Side-chain swaps in an antibody Fv modelled against an N-acetyltransferase

The target was an N-acetyltransferase from Betaproteobacteria, possibly a single domain of it.

Target sequence: METMTAAIYATRVHLRLLVEDDLEMTLAWRNRDEVRRWFKQSDVISLESHRAWFTKHQLVDDAFMFVVEENATNAPVGQVSIYAIDREVGEAEVGRFIAAPGISGQGYMRDAISALVHFAFSDLRLQRVYLEVLADNARAIRLYESLAFRKHGEHDGLVVMELRAG

Starting Fv, numbered sequentially along its heavy (H:) and light (L:) chains: VH: QVQLVESGGGVVQPGRSLRLSCAASGFIFDFYNMHWVRQAPGKGLEWVALIKLLEDRKYYSDSVKGRFTISRDNSKNTLYLQLKSLRPDDTAVYYCVGSINKISKQGNVHWGQGTLVTVSS VL: DIQMTQSPSSLSASIGDRVTITCRASRHIDKRLNWYQHKPGRAPKLLIYEVSKLKAGVPSRFSGSGSGTDFTFTISSLQPEDFATYYCQQLSSRSWAFGGGTKVDIK

Computed backbone of the complex, before any changes:
Amino acid sequence: METMTAAIYATRVHLRLLVEDDLEMTLAWRNRDEVRRWFKQSDVISLESHRAWFTKHQLVDDAFMFVVEENATNAPVGQVSIYAIDREVGEAEVGRFIAAPGISGQGYMRDAISALVHFAFSDLRLQRVYLEVLADNARAIRLYESLAFRKHGEHDGLVVMELRAG
Amino acid sequence: QVQLVESGGGVVQPGRSLRLSCAASGFIFDFYNMHWVRQAPGKGLEWVALIKLLEDRKYYSDSVKGRFTISRDNSKNTLYLQLKSLRPDDTAVYYCVGSINKISKQGNVHWGQGTLVTVSS
Amino acid sequence: DIQMTQSPSSLSASIGDRVTITCRASRHIDKRLNWYQHKPGRAPKLLIYEVSKLKAGVPSRFSGSGSGTDFTFTISSLQPEDFATYYCQQLSSRSWAFGGGTKVDIK
């Protein structure tokens, strides 16, 4: 649990841990205008800040950041993440779902989020995952509902959605 | 060398407020979870609050929830604890503690020497 | 939340004695357990982390063991500088929990 080395396989994609060599690519994805607008911090991020963020994640075992790769080609198609993992309560937040350019609408991110949820319930043995999404992001909300997330609450223009094991 | 230096303790009346500070040096402050731990006279160690290195997530013991606020300023290498609505049973030495909470790195912990808060009329 | 039950709450011992202190967790925990020494007027000092790993500079007379819910701390031959209060600590993702402490006094 504290150390992860194996990829998480789904039907069309697999999740692997983010590594330092990915950071220029993931920085470019994060800094696209259509991505930044859905983050609480919407400013362009410097490479130094992105590296510092990565280094912090190497110092914890309550967060995992994944690159999503297509199985057939190993082409990177996005990112998914799980964080604020509390093994005592049995819950975690999922988020930072970012599609690579030109990938939206092809179902890869849906597959990736489904694989992440399976990992949370099966490997991490959590009972609940939750996420926050901007209330006006109807497309994302519909996606999460299609994955059986249910609205649980709302605050400050954010909808909280959750999915429980079992 | 590694140092954590607490300040801001003193004698205050019940119902009043204090702000504790903890100045850090000799390590990369941004990479640590930061805690406050206190010890009342004649009592054991009691965990008070945590602010995590990721997204400054904050957690409190039930005994202080709603009255105390933990915060950090990474640009100044400083941890804070705002103590409001103080009670006599908040009297304690307050320690600033930095740790890496990854299981393989639990030996990476730094303690300050503490600052005394006395709440009495 | 995980509760840590530490025993005994106090003991008296002579220089050279073997001292044993136990902690029981309210449920099974991984190796997220530390032992501290605390003397009046000083910061708590980490002695043992990850159940059994000795912190650098800590004398080898100190040791820790255990798994699951039951953990033991031992001083093999008590020295004059070892009179102090000892605490176990469990580390959760959102909080810490300390045992109630064991005061080791001179007999």

None of these binders was made or assayed, and all structures and effects on binding are predictions.

Design 1 combined H:L53Y in CDR-H2 with L:R27Y in CDR-L1, and predicted affinity fell sharply from that of the starting sequence. H:L53 had rested against K56 and V60 of the target (whose residues carry no prefix), while L:R27 had lain against E88 and hydrogen-bonded to its backbone. The variant could not be placed reliably, leaving the cause open.

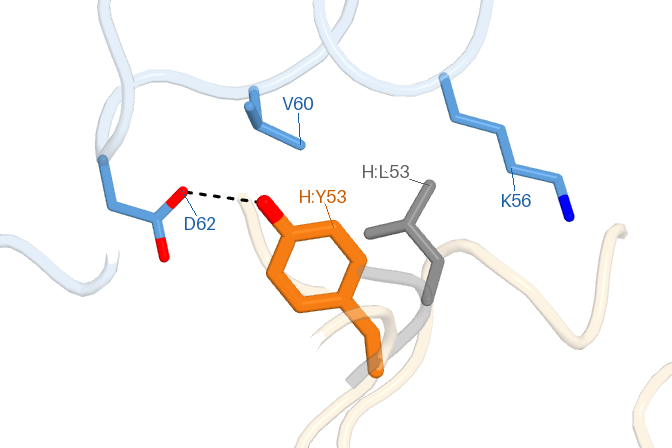
H:L53Y near K56, V60 and D62, with the old side chain gray, the new one orange and target residues blue. Only one of the repeated predictions is pictured each time, with dashes for its possible hydrogen bonds; the description keeps to bonds found in a majority of the models.

Design 2, with H:F31L in CDR-H1 and L:S92G in CDR-L3, gave a large predicted loss. Leucine kept the phenylalanine's contacts with helix residues K56 and L59 but not T55, and L:G92 grazed E88 as serine had. Elsewhere, H:N101 gained a hydrogen bond to D62 and L:R94 stopped packing against D86. These shifts did not readily explain so large a drop.

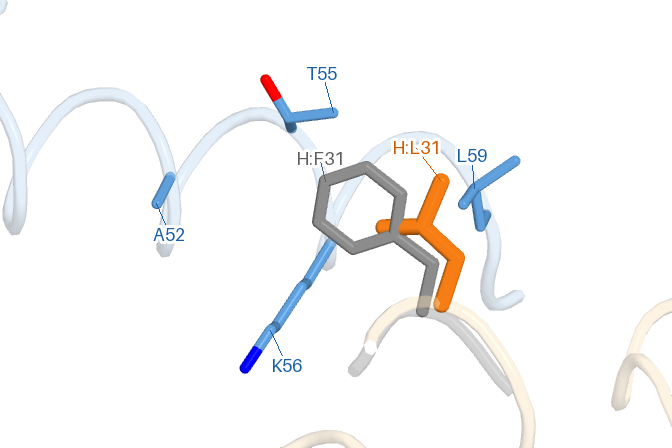
H:F31L beside T55, K56 and L59.

Design 3 paired H:F31I with L:D30G in CDR-L1 and was computed to be strongly unfavorable. Glycine removed a negative charge close to the target's E2, which might ordinarily help, but no dependable model emerged to show the effect of either swap.

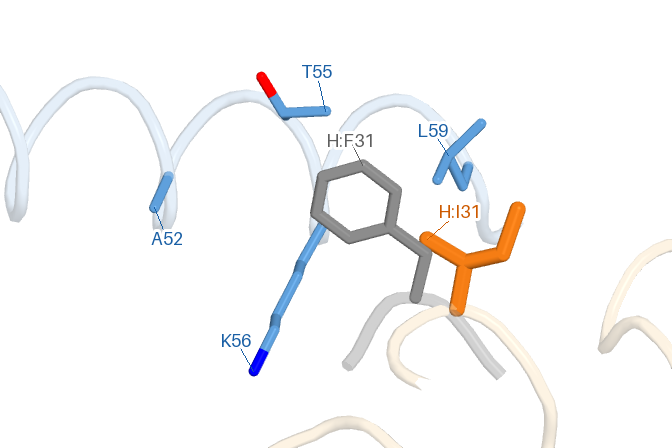
H:F31I beside T55, K56 and L59.

In design 4, L:R27L and the CDR-L3 swap L:R94K made the modelled interface deteriorate markedly. Leucine only brushed E88, without the arginine's hydrogen bond. Lysine kept the salt bridge to D86 but lost that to E91, and L:S93 let go of the I85 backbone. A looser light-chain hold on this loop may have been responsible.

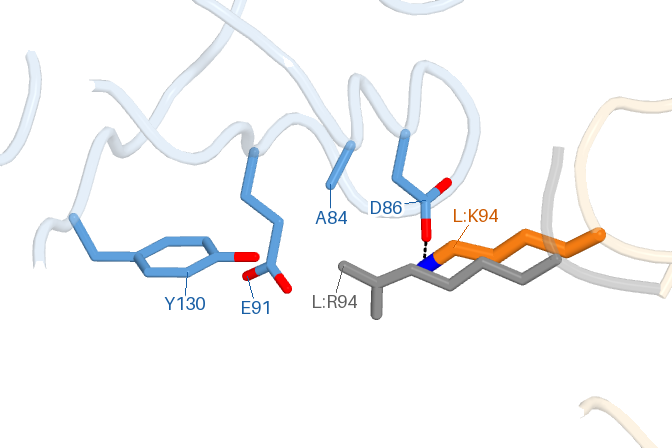
L:R94K with D86 and E91.

Design 5 introduced H:I28T in CDR-H1 and H:N101Q in CDR-H3, for a predicted gain. Neither residue at H:28 made lasting target contact. Whereas H:N101 had only skimmed D61, the longer glutamine lay against V60 and hydrogen-bonded to D62. H:K102 gained a main-chain hydrogen bond with L59, although L:R27 lost its bond to E88. Glutamine's reach plausibly helped, but was not tested alone. This design became the parent sequence.

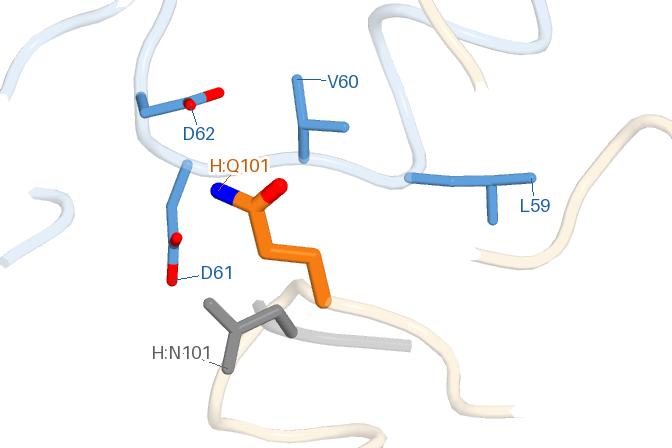
H:N101Q with V60, D61 and D62.

Design 6 carried H:D30E in CDR-H1 and H:K102E in CDR-H3, and its predicted affinity was far lower. H:D30 had scarcely reached K56, whereas H:K102 had lain along L59, V60 and D61. The variant had no reliable binding geometry; repulsion between the new H:E102 and D61 was one possible reason.

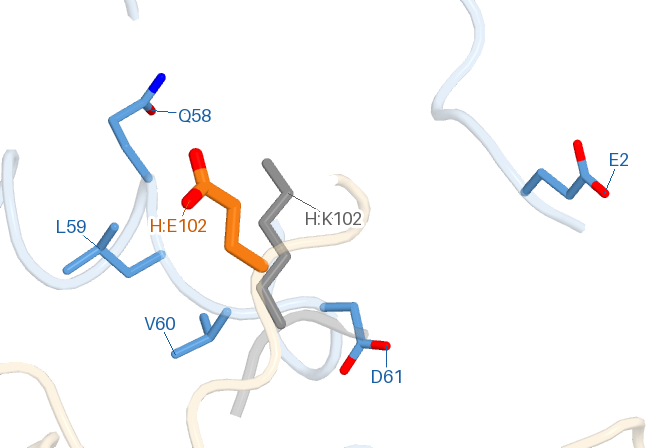
H:K102E near L59, V60 and D61.

With L:S93P and L:R94Q in CDR-L3, design 7 improved the modelled interface. Proline settled against D62, and the serine's hydrogen bond to the I85 backbone passed to L:Q94, which still lay against D86 but gave up the salt bridges to D86 and E91. H:Q101 added a hydrogen bond to D61, while L:I2 and L:R27 regained contacts with E88. Better fit apparently outweighed the lost charge pairing, and both swaps entered the parent sequence.

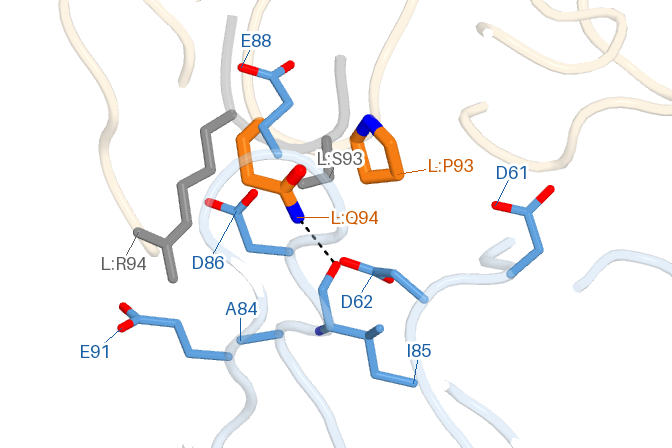
L:S93P and L:R94Q with D62, I85, D86 and E91.

Design 8 joined H:S104M in CDR-H3 to L:R27Y, producing a large predicted loss. Methionine lost the serine's faint contact with E2. Tyrosine still lay against E88 and hydrogen-bonded to it, in place of the arginine's backbone bond. The contacts changed little, though losing a positive charge beside E88 may have mattered.

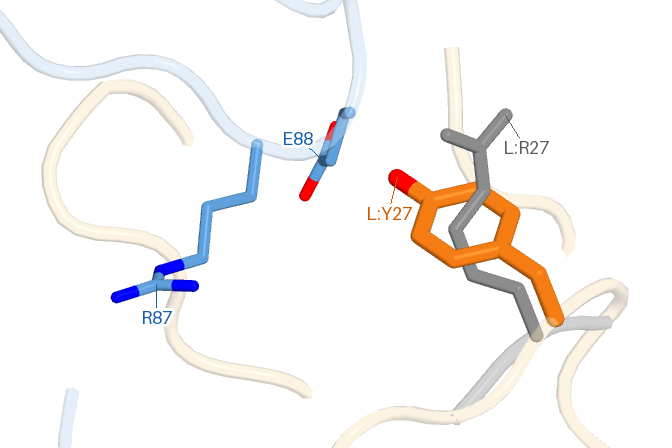
L:R27Y beside R87 and E88.

Design 9 made the CDR-H2 swaps H:L54I and H:E55Y, leaving predicted affinity essentially unchanged. Isoleucine covered K56, H57 and V60 as leucine had. Tyrosine traded the salt bridge with R96 for a hydrogen bond to W53 and packing against Y83, perhaps an even exchange. The parent sequence was retained.

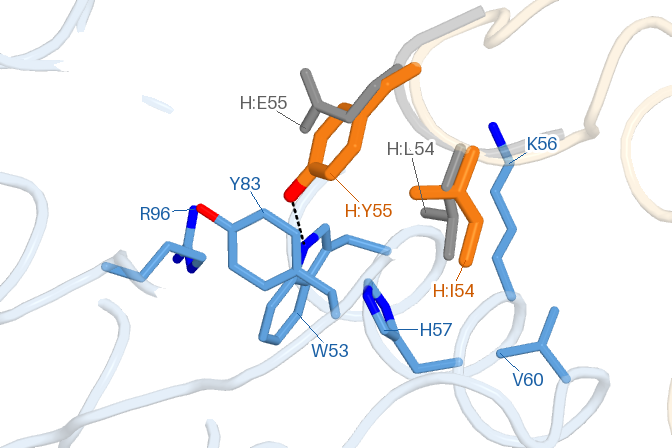
H:L54I and H:E55Y with W53, K56, H57, V60, Y83 and R96.

For design 10, H:F31Y together with H:K102Y was computed to be highly unfavorable. H:F31 had covered T55, K56 and L59, and H:K102 had hydrogen-bonded to the Q58 and L59 backbone while lying against D61. No trustworthy complex was obtained, but a rigid, uncharged ring may be a poor substitute for lysine here.

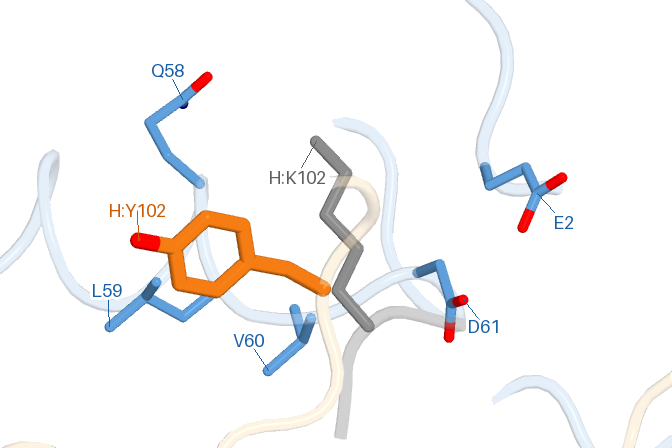
H:K102Y, overlaid on the parent's pose, near Q58, L59 and D61.

Design 11 combined L:E50Q in CDR-L2 with L:P93K, and predicted affinity dropped steeply. Glutamine removed a like charge near E2, while lysine kept the D62 contact and added a salt bridge and backbone hydrogen bond to D61. However, L:R27 and L:S92 lost their hold on E88, suggesting that the local gains came at the expense of the neighboring loop.

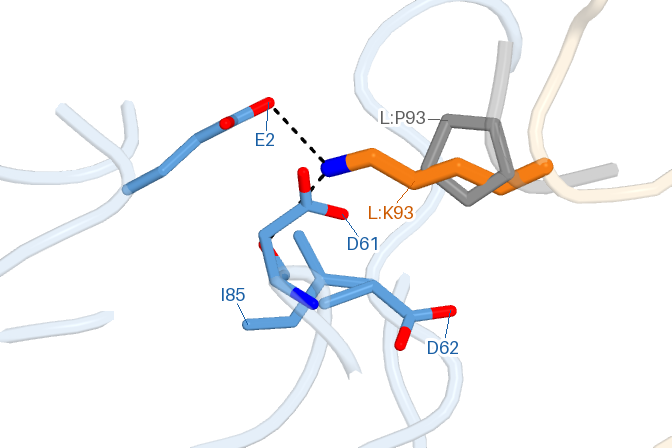
L:P93K with D61 and D62.

Design 12, bearing H:Q101F and the reversion L:Q94R, showed a large predicted loss. Its placement was uncertain, but a phenylalanine side chain cannot form the hydrogen bonds H:Q101 had made to D61 and D62. The reversion also removed the glutamine that had bonded to I85.

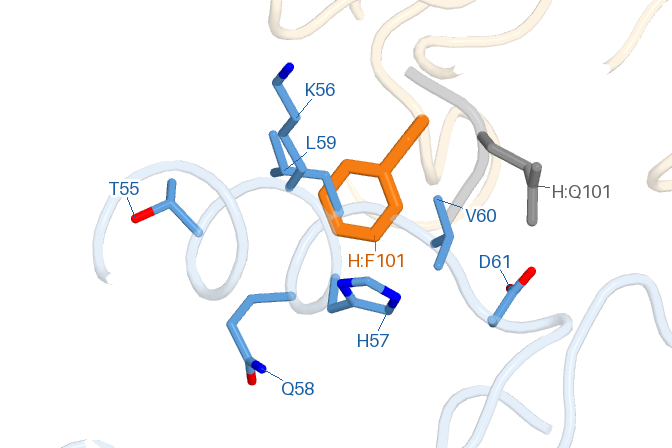
H:Q101F, overlaid on the parent's pose, near L59, V60 and D61.

In design 13, H:K105Y in CDR-H3 and L:Q94N lowered predicted affinity. Tyrosine lost the lysine's contact with L59. Asparagine hydrogen-bonded to D86 instead of the I85 backbone, perhaps being too short to reach it. The bonds from H:Q101 to D61 and from L:R27 to E88 also disappeared.

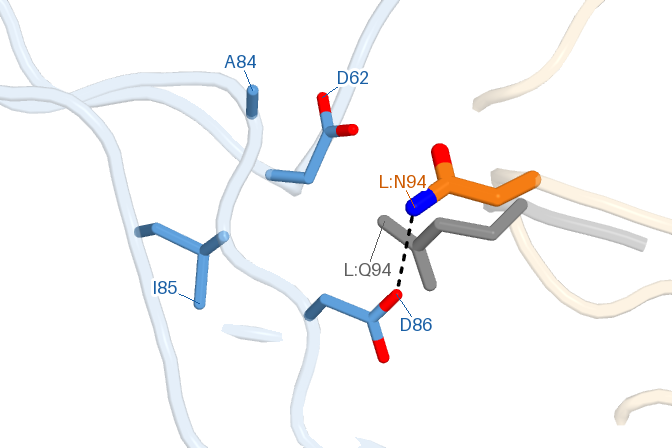
L:Q94N near I85 and D86.

Design 14 paired H:D30S with H:R57M in CDR-H2, and the modelled interface deteriorated severely. Serine grazed K56 just as aspartate had. Methionine retained the contact with A84 but could not form the arginine's salt bridge to the strand residue E93, the likelier source of the loss.

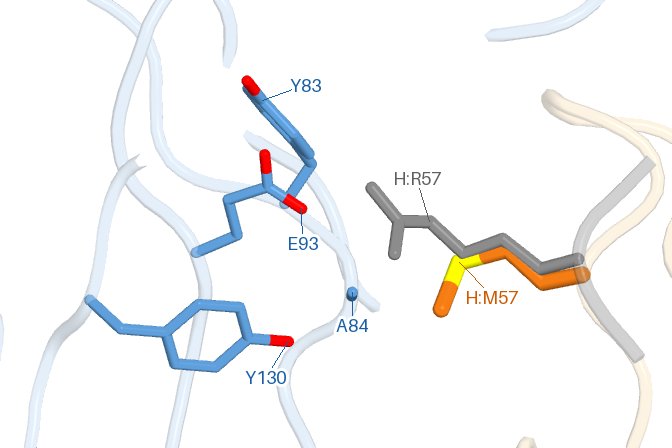
H:R57M with A84 and E93.

With H:L53G and the CDR-L1 swap L:R32Y, design 15 had much lower predicted affinity. Glycine removed the side chain that had covered K56 and V60, and tyrosine removed the charge paired with D61. Either could have mattered, and no credible model of the complex was found.

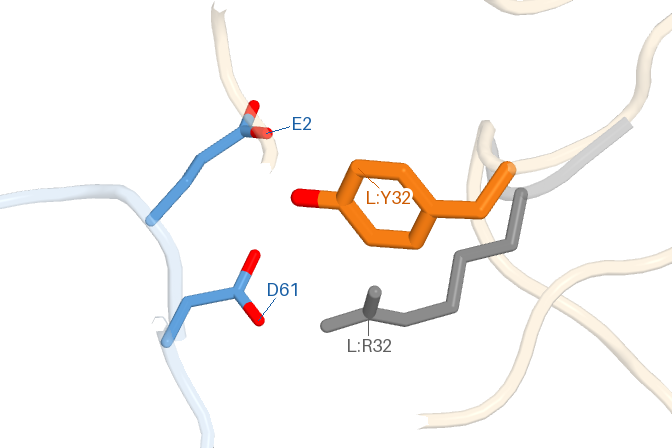
L:R32Y, overlaid on the parent's pose, near E2 and D61.

Design 16 introduced H:F31N and, in CDR-H3, H:Q106A, and predicted affinity rose. Asparagine touched only L59, giving up T55 and K56, and H:K105 also left L59. Neither residue at H:106 had steady target contact. The contacts did not explain the gain, though the aromatic ring at H:31 was evidently dispensable here. Both swaps joined the parent sequence.

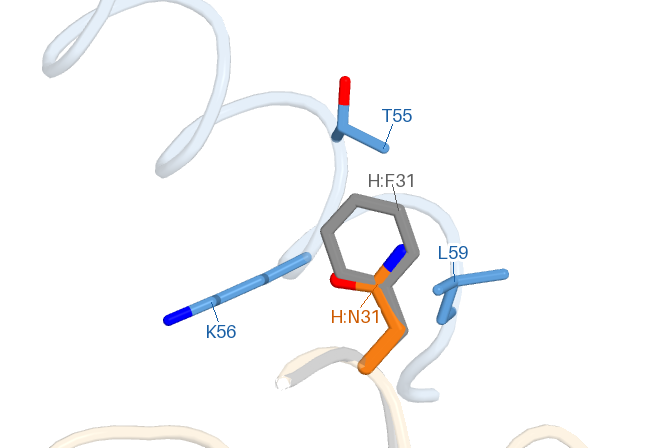
H:F31N beside T55, K56 and L59.

Design 17 combined H:R57K with L:Q94N and was computed to be unfavorable. Lysine preserved the salt bridge to E93. Asparagine lost the I85 hydrogen bond and only brushed D62 and D86, and H:Q101 again lost its bond to D61. The resemblance to design 13 pointed to the shortened side chain at L:94, without isolating it.

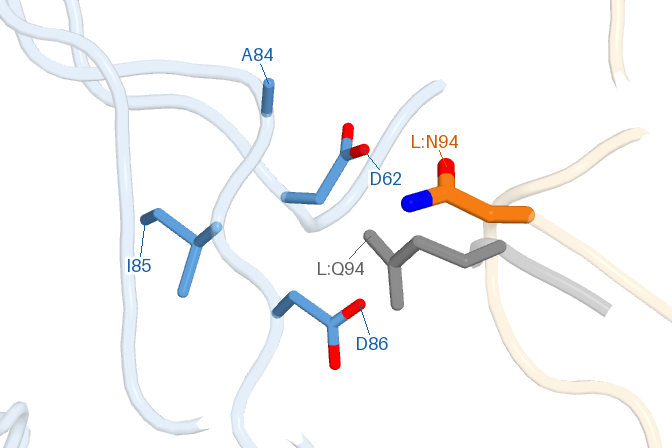
L:Q94N near D62, I85 and D86.

Design 16 was the best overall, with a confidently modelled interface and far higher predicted affinity than the start. It carried H:I28T, H:F31N, H:N101Q, H:Q106A, L:S93P and L:R94Q.

Final sequence: VH: QVQLVESGGGVVQPGRSLRLSCAASGFTFDNYNMHWVRQAPGKGLEWVALIKLLEDRKYYSDSVKGRFTISRDNSKNTLYLQLKSLRPDDTAVYYCVGSIQKISKAGNVHWGQGTLVTVSS VL: DIQMTQSPSSLSASIGDRVTITCRASRHIDKRLNWYQHKPGRAPKLLIYEVSKLKAGVPSRFSGSGSGTDFTFTISSLQPEDFATYYCQQLSPQSWAFGGGTKVDIK

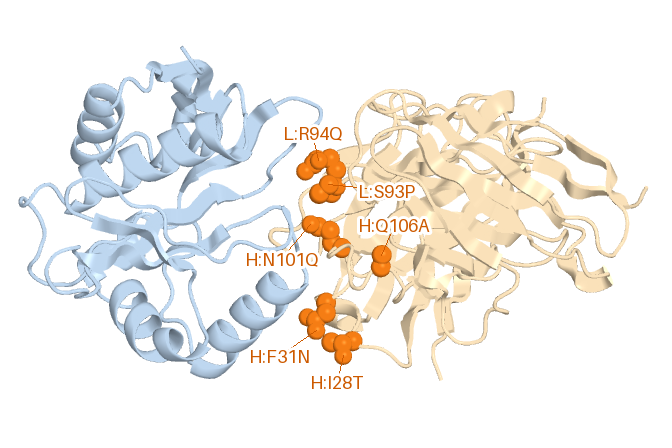
The final complex, with the target pale blue, the binder pale orange and side chains differing from the start as orange spheres.

Because every design changed two residues, preferences at single positions remained inferences. The predictions favored aliphatic side chains at H:53 and H:54 against K56, H57 and V60, and positive charges at H:52, H:57 and L:32 to pair with D62, E93 and D61. Along the L59 to D62 stretch, they favored glutamine at H:101 for hydrogen bonding and lysine at H:102 for packing, supported by main-chain bonds from H:K102 and H:I103. On the light chain, they favored proline at L:93 against D62, glutamine at L:94 reaching the I85 backbone, and arginine at L:27 beside E88. Asparagine sufficed at H:31.

The predictions disfavored designs with aromatic rings at H:53, H:101, H:102, L:27 or L:32, a negative charge at H:102, an uncharged H:57 or asparagine at L:94. Acidic as this site was, an added salt bridge brought no predicted benefit when contacts with E88 were lost alongside it.